# Fitting a minibinder to CreB

How can a binder cover exposed hydrophobic side chains while accommodating the charges around them? That is the problem posed by this site on CreB, a two-component response regulator from Gammaproteobacteria. A helix displays a phenylalanine among acidic residues and a lysine, beside a loop leading into a second helix.

Target sequence: MNETILIIEDEKSIADALIFSLEEEMYKTVWCDIGSVALDVINNQKIDLILLDIGLPDIHGFELCKMIKAIKDIPIIFLTARKEEVDTVIGLEIGADDYVTKPFSLRELMTRIKVLLNRYKRIYSSTIKQVETLENSPCAIDDVSKTIKCFDKTLSLTRYEYCIFKTLMESPNRVYSRSQLMDLVWDEPESSYERAVDTHIKSIRNKLKKINSDFLPIKTHHGLGYSYSSKGNQE

Starting binder, 71 residues: RRRLRRRSYGDGYTALIIEEPDDDGRLRVALILLDPDETILGIEEFYIDASEEDDLDSIADRFYEEFRRRQ

Co-folded model of the target and the binder:
């Protein structure tokens, strides 16, 4: 257990409790009391997971989460005061990995941290395939670098975006439900996170549009799920 | 140097006691009350002189007792 947990929390006594519990679990900890320092920390040291208070004094936790995800694919757990803030996180497509509501159990939080870290390790430990151009496909998967090229241009995908798009591409024209995608990509899927699939699909579509606005390979099957077609056309 | 310890009560409740020297030679103290599931129930923060360090267990016990009376 050599993972380093970044704590972004302005209330020092809550940070003290988190540090105590994390160090008992043999994690390393780094604490930031304002959000503006967090980006420098993330760029200058290896951070394996982030605990992020939504209510920071200098920047809203939702905005900081978006900024972090734009730089690195680090799992983020929100610390939030109310369940209504959770609904806002989901509705804003911010891409947090989990949340806990205050007052929270330190024991429960440690369990969620462990589960999420193990999930990220498993995604990274998958055997990486050399990218080879697929026959009759405008897109190619590079499993070694965990990238996908379309029209010889590399898509800048997050870990979950890569896994979802790869899953769809490997079985063209197969319709995957949201729960099927979560089962294949997430280690312990929960129904409360099914809309995260929609967020990732939207992000993949936007990135594809930047390369070729006429290539629309991901189809939505309303009430059923998503599929990939290498032609990018209607059925 | 930061010191951190746990004071347990017979009902499964716990107080975390954090002592941290500040810039002017005083001790910052945080008392954090946990229930048996380690849910944070209450926090009290204050500063003391280093000579008052021996009083912290009594202060923590009063913090615990006050909280339990409200239950």
């Amino acid at each position: 257990m050599n993972e380093t947990i970044l704590i972004i929390e302005d209330e020092k006594s809550i940070a003290d409790a988190l540090i105590f519990s994390l160090e008992e679990e043999m994690y390393k900890t780094v604490w930031c009391d304002i959000g503006s320092v967090a980006l420098d920390v993330i760029n200058n040291q290896k951070i394996d997971l982030i605990l992020l208070d939504i209510g920071l004094p200098d920047i809203h936790g939702f905005e900081l989460c978006k900024m972090i995800k734009a730089i690195k694919d680090i799992p983020i757990i929100f610390l939030t005061a109310r369940k209504e803030e959770v609904d806002t996180v989901i509705g804003l497509e911010i891409g947090a990995d989990d949340y806990v509501t205050k007052p929270f159990s330190l024991r429960e939080l440690m369990t969620r941290i462990k589960v999420l870290l193990n999930r990220y390790k498993r995604i990274y430990s998958s055997t990486i395939k050399q990218v080879e151009t697929l026959e009759n496909s405008p897109c190619a998967i590079d499993d070694v670098s965990k990238t996908i090229k379309c029209f010889d241009k590399t898509l800048s995908l997050t870990r979950y975006e890569y896994c979802i798009f790869k899953t769809l591409m490997e079985s063209p024209n197969r319709v995957y439900s949201r729960s099927q995608l979560m089962d294949l990509v997430w280690d312990e899927p929960e129904s409360s996170y099914e809309r995260a699939v929609d967020t990732h699909i939207k992000s993949i579509r936007n990135k594809l549009k930047k390369i070729n606005s006429d290539f629309l390979p991901i189809k939505t099957h309303h009430g059923l799920g998503y599929s990939y077609s290498s032609k990018g056309n209607q059925e | 140097r930061r010191r951190l310890r746990r004071r347990s009560y017979g009902d499964g409740y716990t107080a975390l006691i954090i002592e941290e020297p500040d810039d002017d030679g005083r001790l910052r103290v945080a008392l954090i009350l946990l229930d048996p599931d380690e849910t944070i129930l209450g926090i009290e923060e204050f500063y003391i002189d280093a000579s008052e360090e021996d009083d912290l267990d009594s202060i923590a016990d009063r913090f615990y007792e006050e909280f339990r009376r409200r239950q």

All structures and effects on binding described here are computed, with none measured in a laboratory. Each round alters the parent sequence, meaning the best design so far.

## The sheet against the target helix

Q: What happens on changing arginine 2 to isoleucine, in the binder's opening loop?

A: The replacement is predicted to diminish binding. Arg2 forms a salt bridge with target Asp16, which isoleucine cannot supply, and the model no longer places the binder reliably. Arg2 stays.

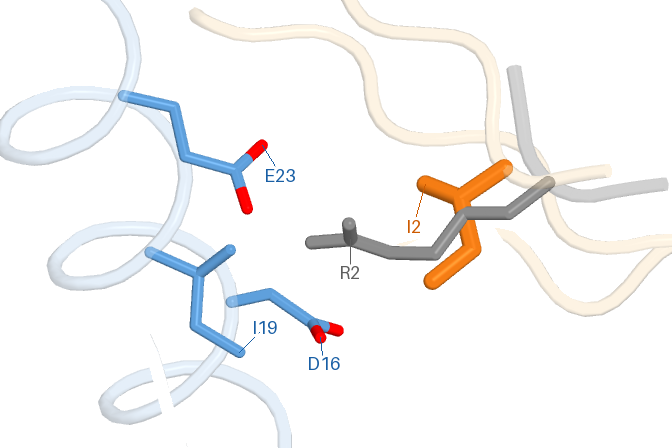
Arginine 2 to isoleucine, with the old side chain gray, the new one orange, and target Asp16, Ile19 and Glu23 blue. Throughout, dashed lines are the polar contacts of just the one model drawn; the discussion ignores those that don't recur across predictions.

Q: What about alanine 30 to methionine in the third strand, with proline 36 to methionine in the following loop?

A: The modelled interface deteriorates sharply, leaving no dependable arrangement. Ala30 only grazes target Ser13 and Asp16, while Pro36 makes a backbone hydrogen bond to target Arg107. Crowding or a loosened loop could be responsible, and both replacements are dropped.

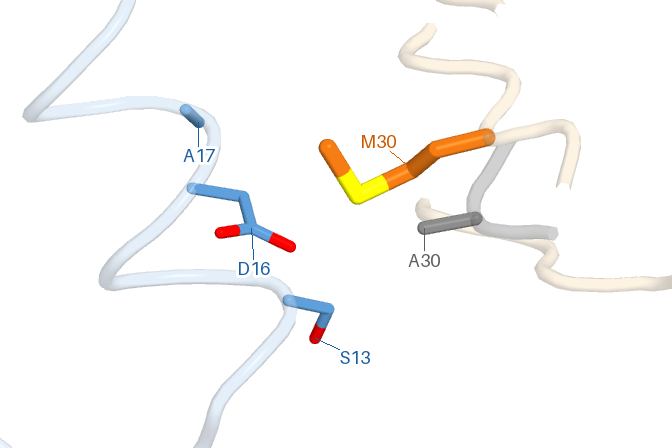
Alanine 30 to methionine, with target Ser13, Asp16 and Ala17.

Q: Suppose we change leucine 16 to isoleucine in the second strand and arginine 28 to tryptophan in the third?

A: This design is far less likely to bind, by the model, and its placement is uncertain. In the parent sequence, Leu16 rests on target Phe20. Arg28 lies against target Lys12 despite their like charges, hydrogen-bonds to Ser13 and pairs with Asp16. Either replacement might disturb that fit, and neither is kept.

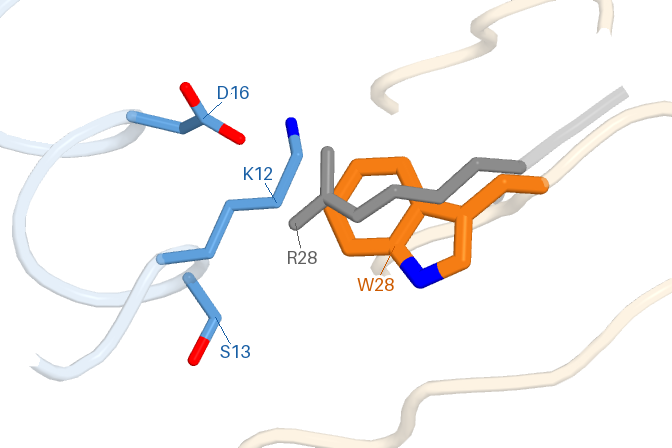
Arginine 28 to tryptophan, with target Lys12, Ser13 and Asp16.

Q: And arginine 28 to methionine alone?

A: Predicted binding diminishes greatly, again without a convincing complex. Methionine is long and flexible but uncharged, suggesting that Arg28 is needed for its polar bonds to target Ser13 and Asp16. The parent sequence stands.

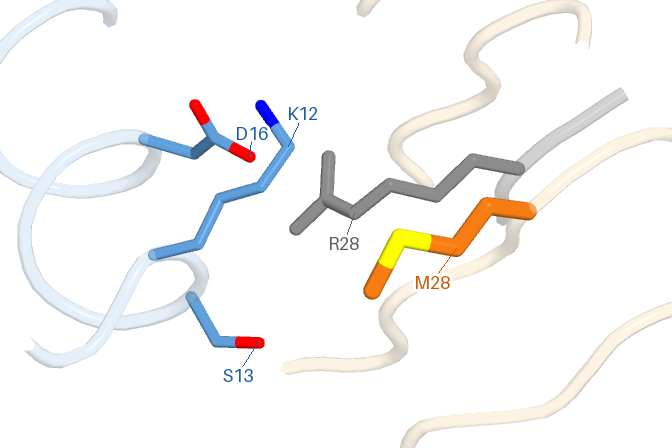
Arginine 28 to methionine, with target Lys12, Ser13 and Asp16.

## The facing loops and nearby strands

Q: What follows from changing glutamate 38 to arginine, in the loop after the third strand?

A: The modelled interface deteriorates severely, and no trustworthy placement remains. Glu38 shares a backbone hydrogen bond with target Leu106 and a salt bridge with target Arg107. Reversing its charge probably turns attraction into repulsion, so Glu38 stays.

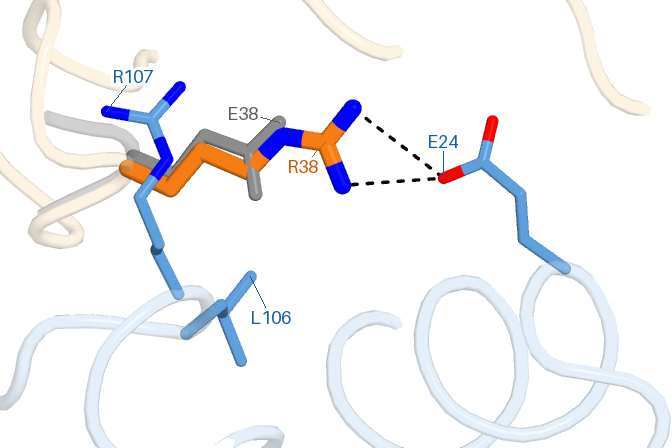
Glutamate 38 to arginine, with target Glu24, Leu106 and Arg107.

Q: How about isoleucine 40 to methionine in that loop, with leucine 41 to valine in the fourth strand?

A: The pair is predicted to boost binding and enters the parent sequence. Like isoleucine, Met40 touches target Phe104 and Leu106 and bonds backbone to backbone with Phe104. Position 41 has no lasting target contact before or after, and binder Ile43 loses contact with target Ser13. Flexible methionine may fit more comfortably, but the contacts do not explain the gain or assign it to either replacement.

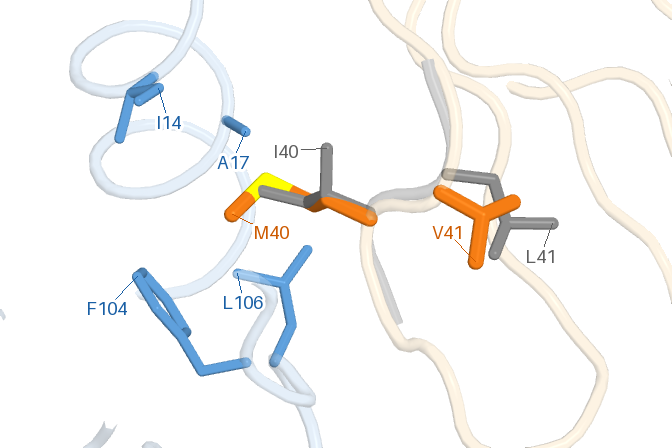
Isoleucine 40 to methionine and leucine 41 to valine, with target Ile14, Ala17, Phe104 and Leu106.

Q: What if arginine 2 to glutamine accompanies glutamate 45 to alanine, in the fourth strand?

A: Binding becomes much less likely, by the model, which cannot settle on a complex. Glutamine lacks the charge to pair with target Asp16, and alanine cannot make Glu45's hydrogen bond to target Ser13. Both losses may matter, and the pair is discarded.

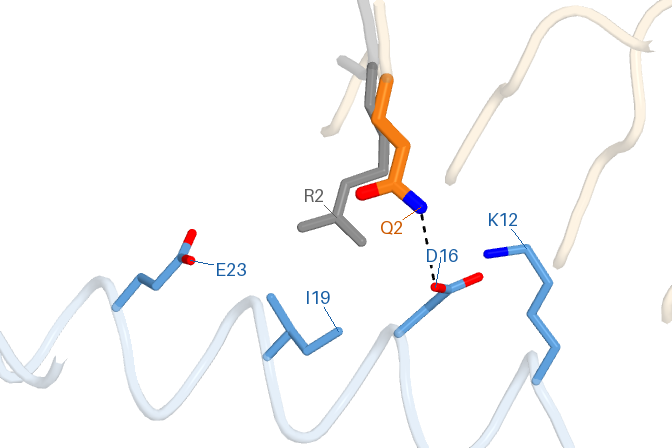
Arginine 2 to glutamine, with target Lys12, Asp16, Ile19 and Glu23.

Q: How does leucine 4 to tryptophan in the first strand fare, together with leucine 34 to arginine in the third?

A: They are predicted to diminish binding greatly, leaving the binder's position in doubt. Leu4 covers target Phe20, and Leu34 covers target Leu106. Tryptophan may be too bulky, or arginine may bury a charge against a hydrophobic partner. Both leucines stay.

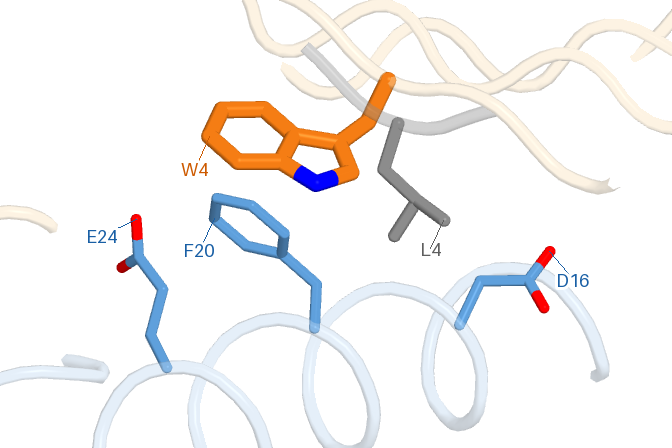
Leucine 4 to tryptophan, with target Asp16, Phe20 and Glu24.

Q: What does methionine 40 to tyrosine do?

A: Predicted binding is essentially unchanged, so Met40 remains. The ring keeps contact with target Phe104 and reaches Ile14 and Pro103, but gives up target Leu106 and the backbone hydrogen bond. These gains and losses plausibly cancel.

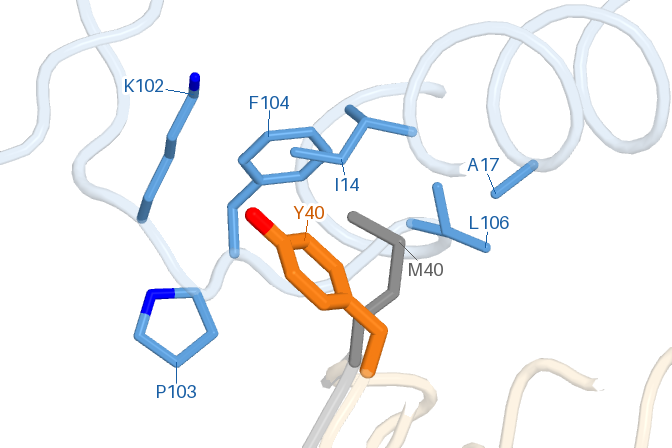
Methionine 40 to tyrosine, with target Ile14, Pro103, Phe104 and Leu106.

## The charged rim

Q: What comes of leucine 4 to arginine, with isoleucine 32 to valine in the third strand?

A: The modelled interface improves, and both replacements carry forward. Arg4 still lies on target Phe20 and adds a salt bridge to target Glu23: arginine offers a hydrocarbon stem as well as a charged tip. The smaller Val32 keeps contact with target Ala17, while binder Ile18 now reaches Phe20. The new bridge is an appealing explanation, although this round does not isolate it.

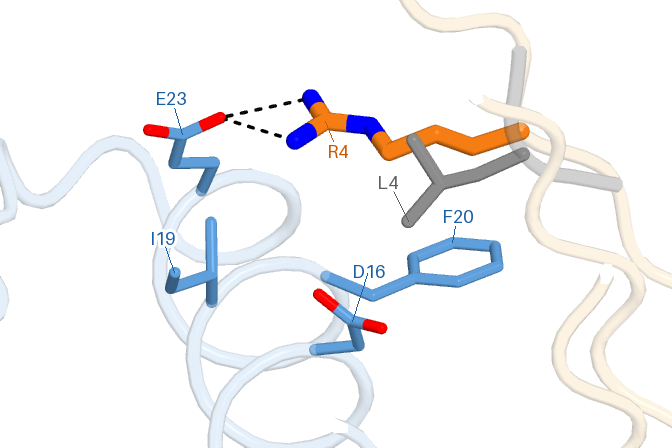
Leucine 4 to arginine, with target Asp16, Ile19, Phe20 and Glu23.

Q: Where does arginine 28 to tyrosine lead?

A: The design is less likely to bind, by the model. Tyrosine still touches target Lys12 but loses the bonds to Ser13 and Asp16, again pointing to arginine's charged tip. Binder Glu45 also loses its hydrogen bond to target Ser13, and binder Leu16 its contact with target Ala17. Arg28 is retained.

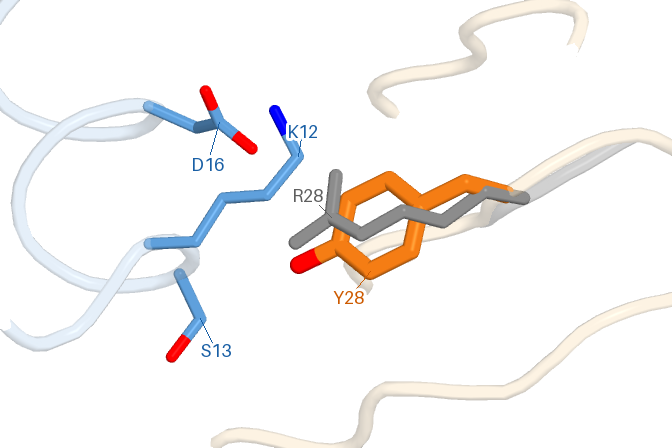
Arginine 28 to tyrosine, with target Lys12, Ser13 and Asp16.

Q: What about aspartate 37 to lysine, in the loop after the third strand?

A: The modelled interface holds about level, and Asp37 stays. Either residue makes a backbone hydrogen bond to target Ser105, which may explain why reversing the charge is tolerated. Binder Pro36 loses its bond to target Arg107 at no evident net cost.

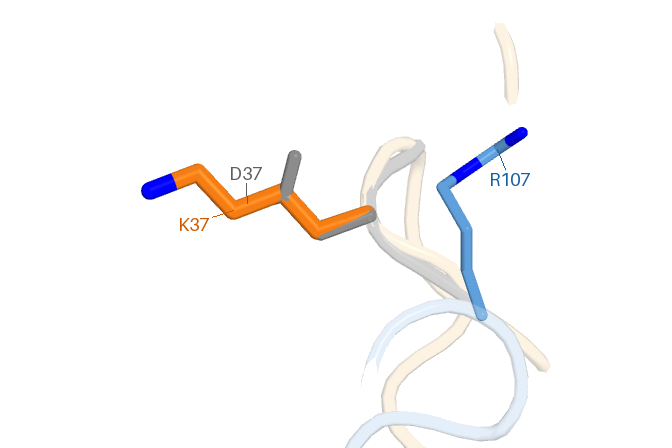
Aspartate 37 to lysine, with target Arg107.

## Around target Phe20

Q: What is the effect of leucine 16 to methionine?

A: It is predicted to boost binding and joins the parent sequence. Met16 preserves leucine's contacts with target Ala17 and Phe20 and adds target Leu106. Its longer, unbranched side chain apparently spans the hydrophobic surface between the two helices.

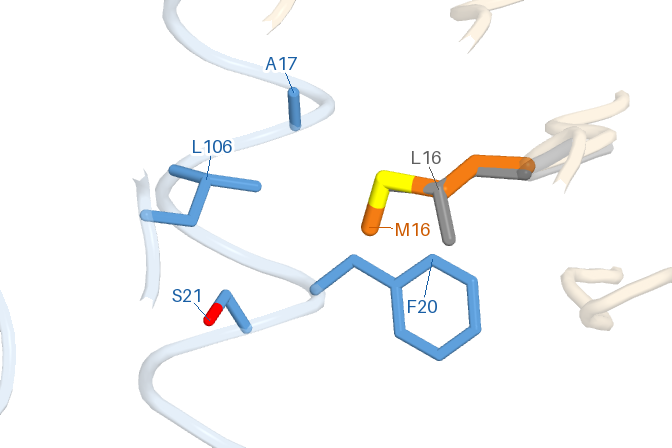
Leucine 16 to methionine, with target Ala17, Phe20, Ser21 and Leu106.

Q: Suppose the first strand takes both arginine 4 to lysine and arginine 6 to phenylalanine?

A: The modelled interface deteriorates sharply, and both arginines stay. In the parent sequence they lie on target Phe20, with Arg4 bridging to target Glu23 and Arg6 to Glu24. Lys4 keeps Phe20 but switches to Glu24, while Phe6 finds no stable partner. Binder Met16 loses Phe20 and Leu106, and Pro36 its bond to target Arg107. New contacts from binder Arg2 to Phe20 and binder Ile43 to target Ile14 evidently cannot compensate.

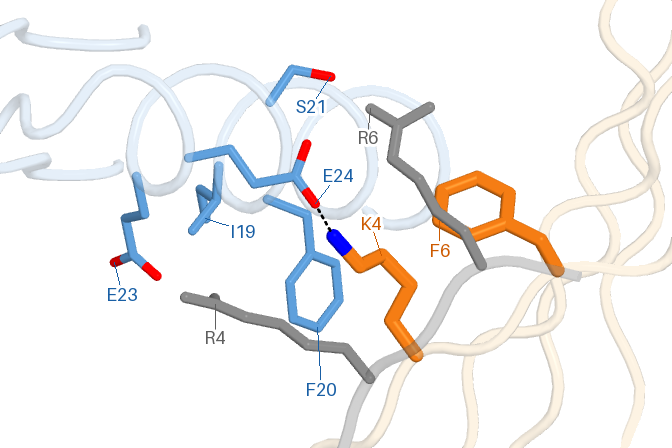
Arginine 4 to lysine and arginine 6 to phenylalanine, with target Phe20, Glu23 and Glu24.

Q: What results from arginine 2 to threonine with methionine 16 to leucine?

A: Predicted binding diminishes, and neither is kept. Short, neutral Thr2 loses the salt bridge to target Asp16, binder Leu16 falls short of target Leu106, and Arg4 sits less closely against target Glu23. Earlier rounds suggest that both replacements contribute.

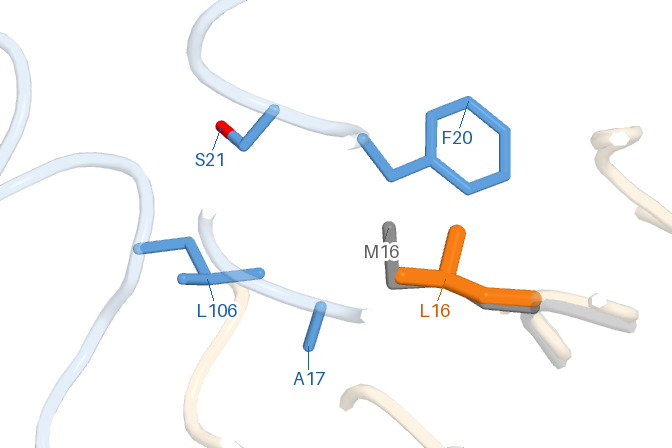
Methionine 16 to leucine, with target Ala17, Phe20, Ser21 and Leu106.

## The whole interface

The best design overall: RRRRRRRSYGDGYTAMIIEEPDDDGRLRVALVLLDPDETMVGIEEFYIDASEEDDLDSIADRFYEEFRRRQ

It carries leucine 4 to arginine, leucine 16 to methionine, isoleucine 32 to valine, isoleucine 40 to methionine and leucine 41 to valine. By the model, it is far more likely to bind than the starting design, and its interface is confidently predicted.

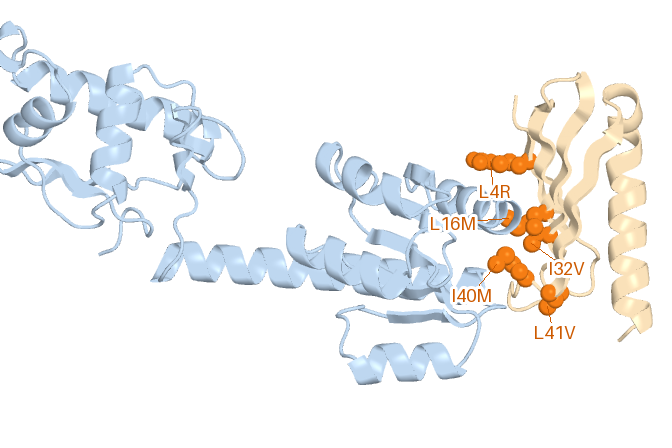
The whole final complex, with the target pale blue, the binder pale orange and side chains that differ from the start as orange spheres.

The predictions favor a hydrophobic center on the binder: methionine at 16 reaching target Ala17, Phe20 and Leu106, supported by Ile18, Val32 and Leu34. Position 40 accepts methionine or tyrosine against target Phe104.

Around that center, they favor matched charges: binder Arg2 and Arg28 for target Asp16, Arg4 and Arg6 lying across target Phe20 toward Glu23 and Glu24, and binder Glu38 for target Arg107. Position 37 tolerates either charge. Paired replacements caution, less decisively, against bulk at binder position 30, charge at 34 and aromatic rings at 4 or 6. The clearest things to avoid are removing the positive charge at 2 or 28 and reversing the negative charge at 38.